Q: The target is a DUF6951 family protein from Candidatus Methanomassiliicoccus intestinalis, possibly one domain of it.
Target sequence: MATVVAHMRICDKTHTITATKRSDGDLEIKIASDCPKVAAYGENLGTLSLLDITDYEHSKINAAEMRKDISPTCISPIAIFNAAWLEMGMISQSLAQKVKENSIEFKSEEL
The binder is a 69-residue minibinder.
Starting design: GRLERLLAIMRQVLDNLDPEDAPKAEETFKSLLDEVKKENDPDSPEFRRFLREAEEILDRFEELIKQRQ
Where do the two meet, and how firmly is any of this known?

A: The structures and rankings here are all computed; no experiment stands behind them. In the model, the binder lays helix 1, helix 2 and the loop between them on the target. Helix 1 begins at a charged edge, where the binder's R2 and R5 form salt bridges with the target's D55 and E57. Further along it, L6, I9 and V13 pack on the target's T54, W85 and M90. In the loop, L17 and D18 meet the target's S92 and S94. Helix 2 starts with D21, bonded to the target's S92 and Q93, continues through K24, T28 and F29 along target residues 87 to 90, and reaches the target's L50, L51 and T54 with L32.

Q: Round 1 makes two replacements side by side in helix 2, T28I+F29M. T28 hydrogen-bonds to the backbone of the target's M88 and packs on M88 and M90; F29 packs on M90. What happens?

A: The pair is predicted to be strongly deleterious, and the template stays as it is. The model no longer places the binder confidently, so there are no new contacts to compare. Isoleucine's side chain cannot hydrogen-bond, so losing T28's bond may contribute, but the pair cannot be split into separate effects.

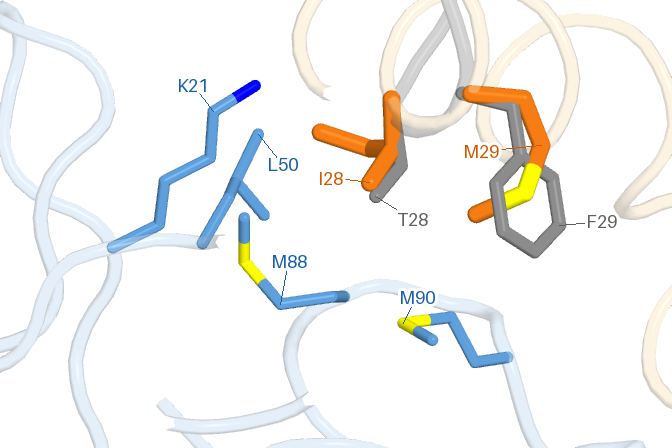
Close-up of T28I and F29M, with the old side chains gray, the new ones orange and the target's K21, L50, M88 and M90 blue. Each close-up shows one of several predicted models, with close polar atoms joined by dashes; the discussion ignores those that don't recur across predictions.

Q: Round 2 turns to the loop with D18L. D18 hydrogen-bonds to the target's S92 and S94. Does a greasy side chain serve there?

A: It ranks higher, and D18L enters the template. L18 gives up those hydrogen bonds and packs on the target's S94 and L95 instead. Nearby, the binder's E20 now packs on S94, and D21 adds hydrogen bonds to S94's side chain and backbone. A plausible reading is that a nonpolar side chain suits the neighborhood of L95 better than a charged one.

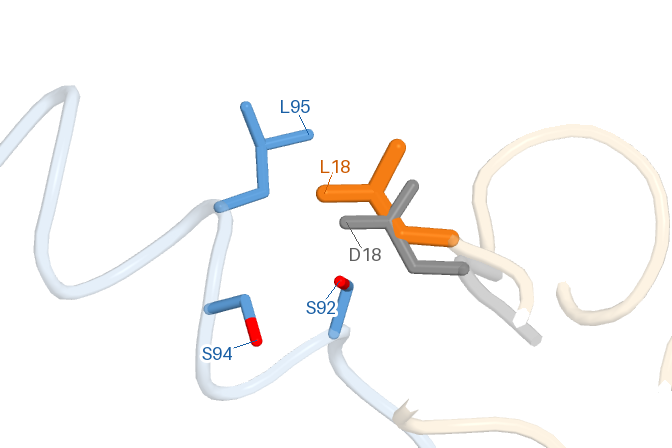
Close-up of D18L beside the target's S92, S94 and L95.

Q: Round 3 tries N16L, near the end of helix 1. N16 only grazes the target's S92 and L95. Is more leucine useful here too?

A: No, N16L ranks worse, and the template is unchanged. L16 touches the target as lightly as N16 did, while its neighbors lose ground: the binder's L18 and E20 no longer pack on S94, nor D21 on Q93. The added nonpolar surface seems to find no partner of its own.

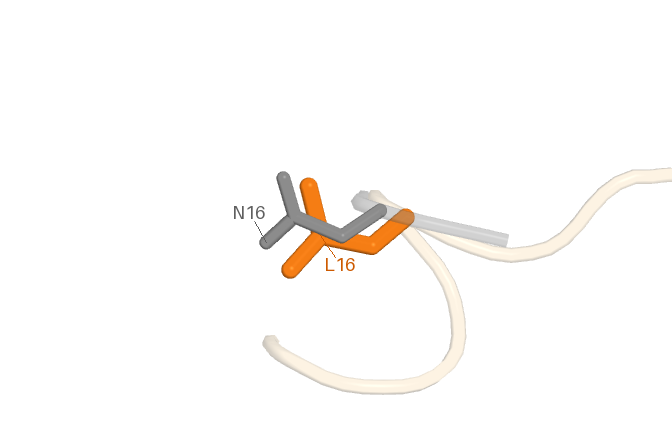
Close-up of N16L, where no target residue is close enough to be drawn.

Q: Round 4 is A25F in helix 2. A25 is small and makes only slight contact with the target's G89. What does a large aromatic ring do?

A: Computed binding goes down, so A25 stays. F25 gains no firmer hold on G89. Elsewhere the contacts are reshuffled: the binder's L6 reaches the target's L51 and D55 and M10 reaches T54, but I9 loses T54, and L18 and E20 lose S94. The bulk of the ring may be what shifts the fit.

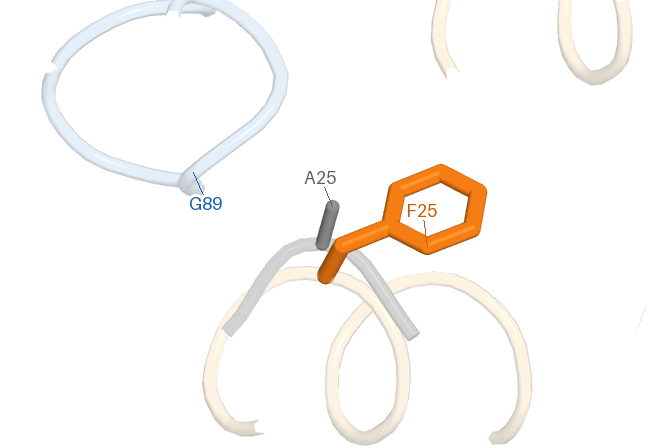
Close-up of A25F near the target's G89.

Q: Round 5 returns to position 28 with a single replacement, T28E. The target's K21 is close by. Can a negative charge use it?

A: It can, yet the design ranks far worse and T28 is kept. E28 forms a salt bridge with K21 and still packs on M88, but the hydrogen bond to M88's backbone is gone, as is the packing on M90. The binder's F29 also lets go of M90. One salt bridge apparently does not repay placing a charge beside the target's methionines.

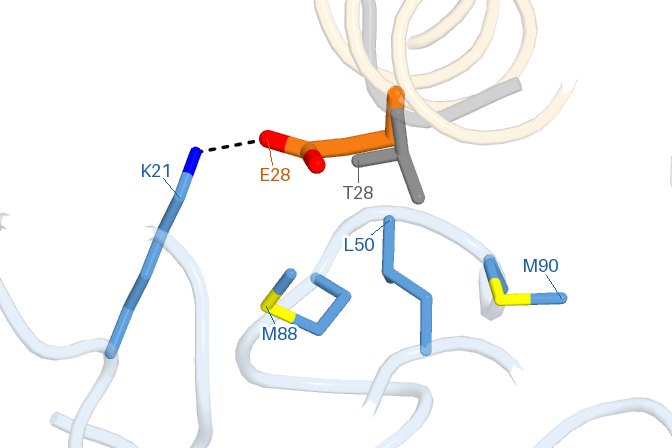
Close-up of T28E, with the target's K21, L50, M88 and M90.

Q: Round 6 combines L18K+K24I. L18 packs on the target's S94 and L95; K24 hydrogen-bonds to the backbone of E87 and packs on M88 and G89. What does the swap of characters do?

A: The double replacement is far inferior by the score, and neither half is carried forward. K18 keeps only faint contact with S92 and S94, and I24 retains just the packing on G89. The binder's E20 and D21 lose contacts with S94 as well. Isoleucine cannot make K24's hydrogen bond, and lysine is a poor match for L95, but the round does not say which change costs more.

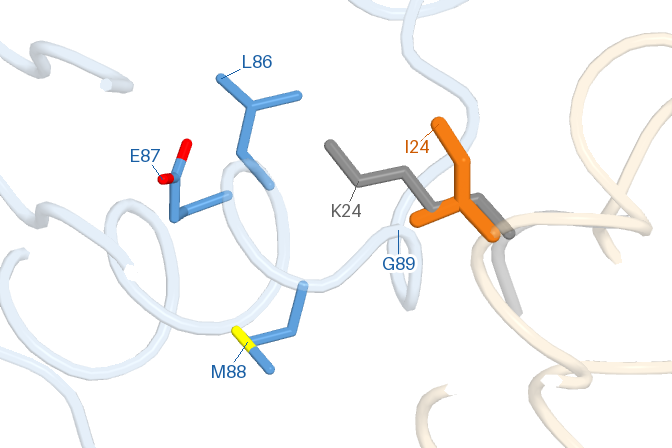
Close-up of K24I, with the target's L86, E87, M88 and G89.

Q: Round 7 pairs I9V in helix 1 with L32Y in helix 2. I9 packs on the target's T54 and W85, and L32 on L50, L51 and T54. How does the pair fare?

A: It ranks far lower, and the template stands. V9 keeps both of I9's contacts, whereas Y32 holds only L50. The binder's R2 loses D55, and L18 and E20 lose S94, despite new packing by R5 on D55 and by Q12 on W85. The contacts point toward Y32, whose polar hydroxyl may suit the leucine patch poorly, but the pair is not separated.

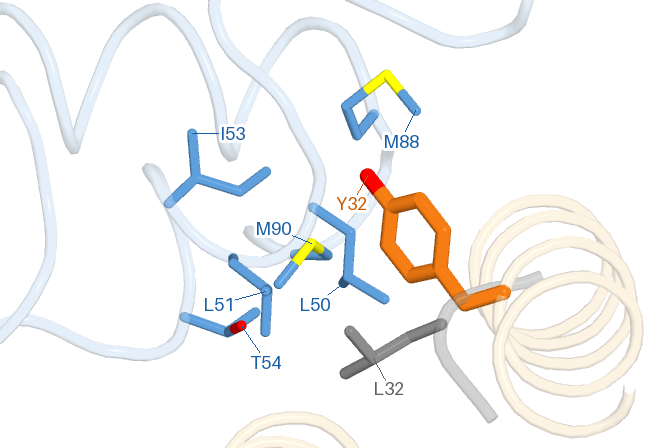
Close-up of L32Y, with the target's L50, L51, I53, T54, M88 and M90.

Q: Round 8 replaces a mid-helix 1 residue, V13Y. V13 packs on the target's W85 and M90. Would tyrosine do more?

A: It is predicted to be strongly deleterious, so V13 remains. Y13 does gain hydrogen bonds to the backbone of G89 and M90 and still packs on M90, but it loses W85. The binder's I9 drops T54, L17 drops S92 and L18 drops S94. Tyrosine's extra size probably disturbs the surrounding packing more than its new bonds repay.

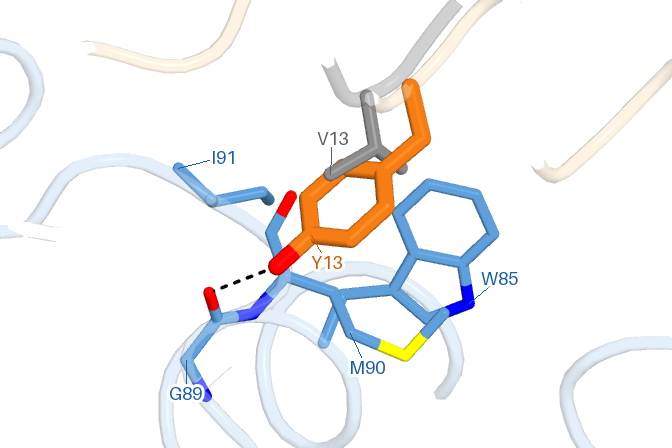
Close-up of V13Y, with the target's W85, G89, M90 and I91.

Q: Round 9 places two phenylalanines in helix 2, L32F+V36F. V36 makes only light contact with the target's L51. Does an aromatic without a hydroxyl work at 32?

A: Together they rank worse, and both are dropped. F32 keeps L50 and L51 but loses T54, and F36 has no lasting contact with the target. The binder's R2 and R5 gain polar contacts with L51's backbone and D55, while L18 loses S94 and T28 loses M90. Bulky rings may fit this end of the helix poorly, though the two effects are mixed.

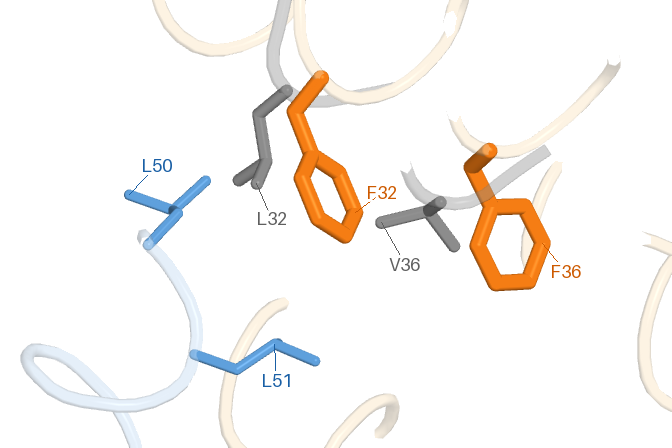
Close-up of L32F and V36F near the target's L50 and L51, with the old binder laid onto the new pose.

Q: Round 10 is L17M, in the loop beside position 18. L17 packs on the target's S92. Does so mild a replacement register?

A: Yes, it is predicted to be beneficial, and L17M joins D18L in the template. M17 packs on S92 just as L17 did, so the contacts do not explain the gain. Methionine's more flexible side chain may settle more easily, but that is only a guess.

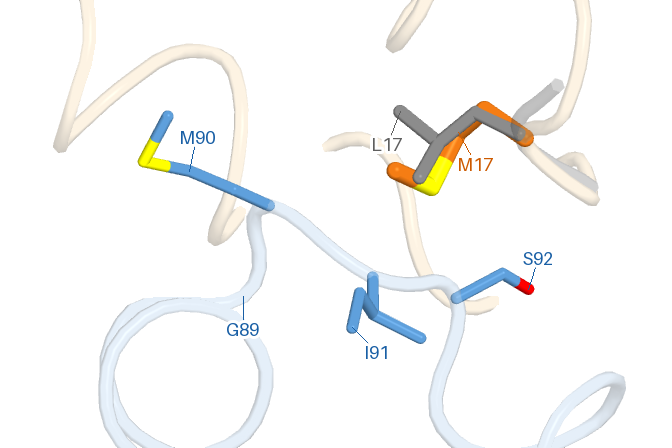
Close-up of L17M, with the target's G89, M90, I91 and S92.

Q: Round 11 exchanges one positive charge for another at the start of helix 1, R2K. R2 packs on the target's D55 and forms a salt bridge with it. Is arginine special?

A: The replacement is predicted to be neutral, so the template keeps R2. K2 packs on D55 and makes the salt bridge too. The positive charge appears to matter more here than which residue carries it.

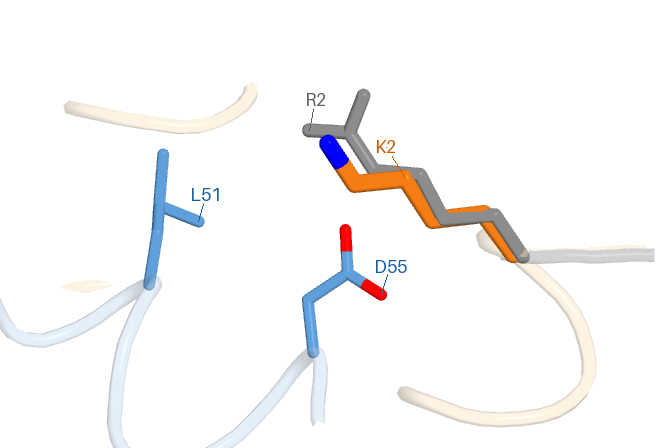
Close-up of R2K, with the target's L51 and D55.

Q: Round 12 cuts D21 down to alanine, D21A. In the template, D21 hydrogen-bonds to the side chains of the target's S92 and S94 and to the backbone of Q93 and S94, and packs on all three. How much rests on it?

A: A great deal, it seems: D21A ranks far worse, and D21 stays. A21 only packs on S92, since alanine's side chain cannot hydrogen-bond. The losses spread to the binder's M17, which leaves S92, L18, which trades S94 for S92, and R5, which leaves Y56.

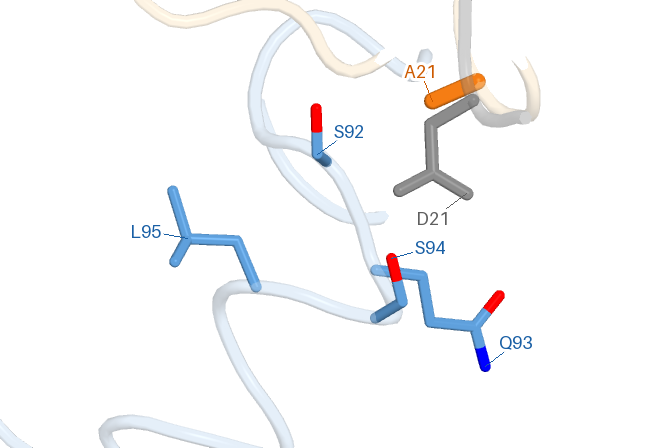
Close-up of D21A, with the target's S92, Q93, S94 and L95.

Q: Round 13 tests K24 alone, with K24R. K24 hydrogen-bonds to the backbone of the target's E87 and packs on M88 and G89. Does the longer, equally charged side chain change much?

A: Computed binding stays about level, and K24 is retained. R24 keeps the hydrogen bond to E87's backbone and the packing on G89, though it loses M88, and the binder's R5 loses Y56. Both residues are positively charged and can hydrogen-bond, which may be why the exchange is tolerated.

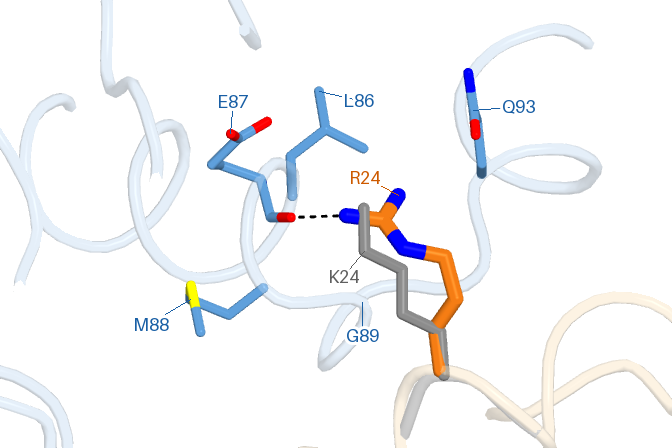
Close-up of K24R, with the target's L86, E87, M88, G89 and Q93.

Q: Round 14 goes back to position 21 with D21N, which has nearly the same size but no charge. Are the hydrogen bonds enough?

A: Not by this prediction: D21N ranks lower, though the drop is smaller than with alanine, and D21 is kept. N21 retains every hydrogen bond to S92, Q93 and S94, losing only its packing on S94. The binder's L18 also loses its backbone hydrogen bond to S92, and R5 loses Y56. Aspartate's negative charge may therefore count for something beyond the bonds themselves.

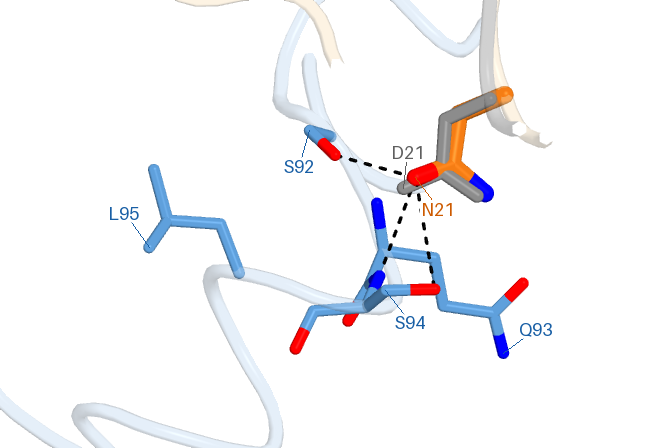
Close-up of D21N, with the target's S92, Q93, S94 and L95.

Q: Round 15 joins I9S in helix 1 to D21Q in helix 2. One replaces a greasy contact with T54 and W85, the other lengthens and neutralizes D21. What is the result?

A: The pair is predicted to be severely deleterious, and the template is untouched. No trustworthy placement of the binder remains, so individual contacts cannot be read. Serine is small and polar where I9 packs on W85, and glutamine lacks aspartate's charge; either could hurt, and the round cannot apportion the blame.

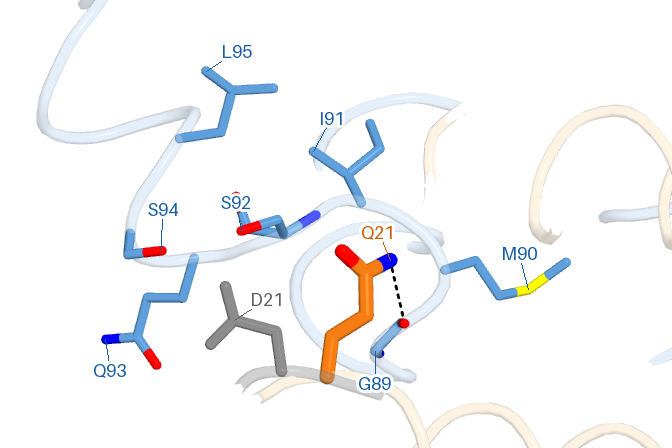
Close-up of D21Q, with the target's G89, M90, I91, S92, Q93, S94 and L95.

Q: Round 16 brings I9V back, this time with E35I in helix 2. E35 has no steady contact with the target. Does the new company matter?

A: The pair is superior by the score, and both replacements enter the template. V9 still packs on T54 and W85, while I35 newly packs on the target's L50 and L51. Swapping a charge for a nonpolar side chain beside two leucines is a likely source of the gain, but I9V is never tried alone, so its share is unknown.

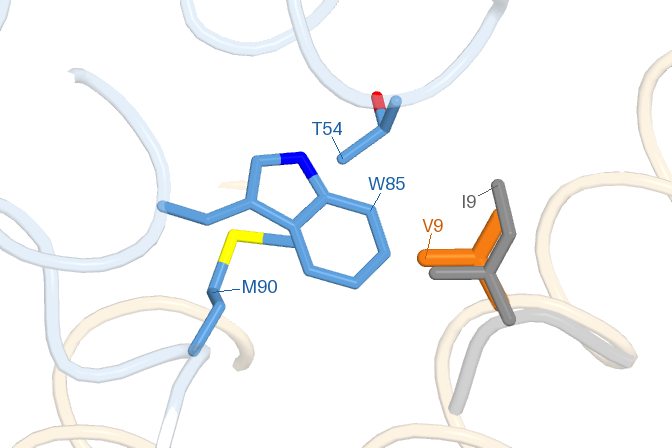
Close-up of I9V, with the target's T54, W85 and M90.

Q: Where does that leave the design?

A: The template from round 16 is the overall best. It carries I9V, L17M, D18L and E35I, and is predicted to rank far above the starting design.
Final design: GRLERLLAVMRQVLDNMLPEDAPKAEETFKSLLDIVKKENDPDSPEFRRFLREAEEILDRFEELIKQRQ

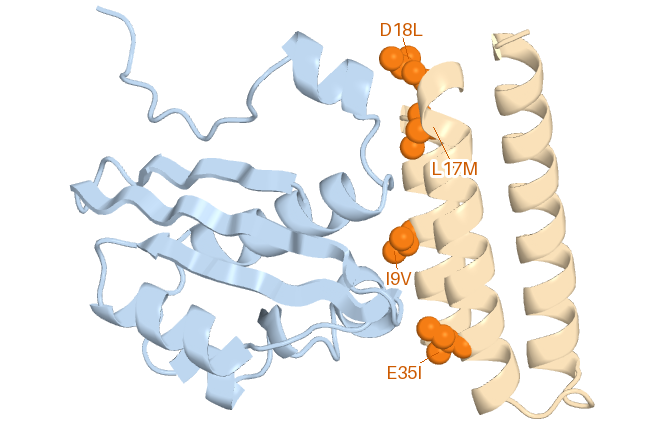
The whole final complex, target pale blue and binder pale orange, with the side chains that differ from the start as orange spheres.

Q: So what does this target want from a binder?

A: The predictions favor a nonpolar core framed by a few exact polar contacts. Facing the target's T54, W85 and M90, positions 9 and 13 call for compact nonpolar side chains: valine is accepted at 9 in the best design, and tyrosine at 13 is costly. Against L50 and L51, leucine at 32 outlasts both aromatics, each tried in a pair, and isoleucine at 35 looks helpful, with the same caveat.

In the loop, methionine at 17 and leucine at 18 are favored near S92, S94 and L95. Position 21 wants aspartate: alanine and asparagine both rank lower, and glutamine fails in a pair. Position 24 accepts lysine or arginine, which both reach E87's backbone, and position 2 accepts either as a partner for D55. Threonine is best kept at 28, where it bonds to M88's backbone; glutamate there does badly despite its salt bridge with K21.

What to avoid is size or grease without a partner, as with leucine at 16 and phenylalanine at 25, and any new bond that costs the packing around it.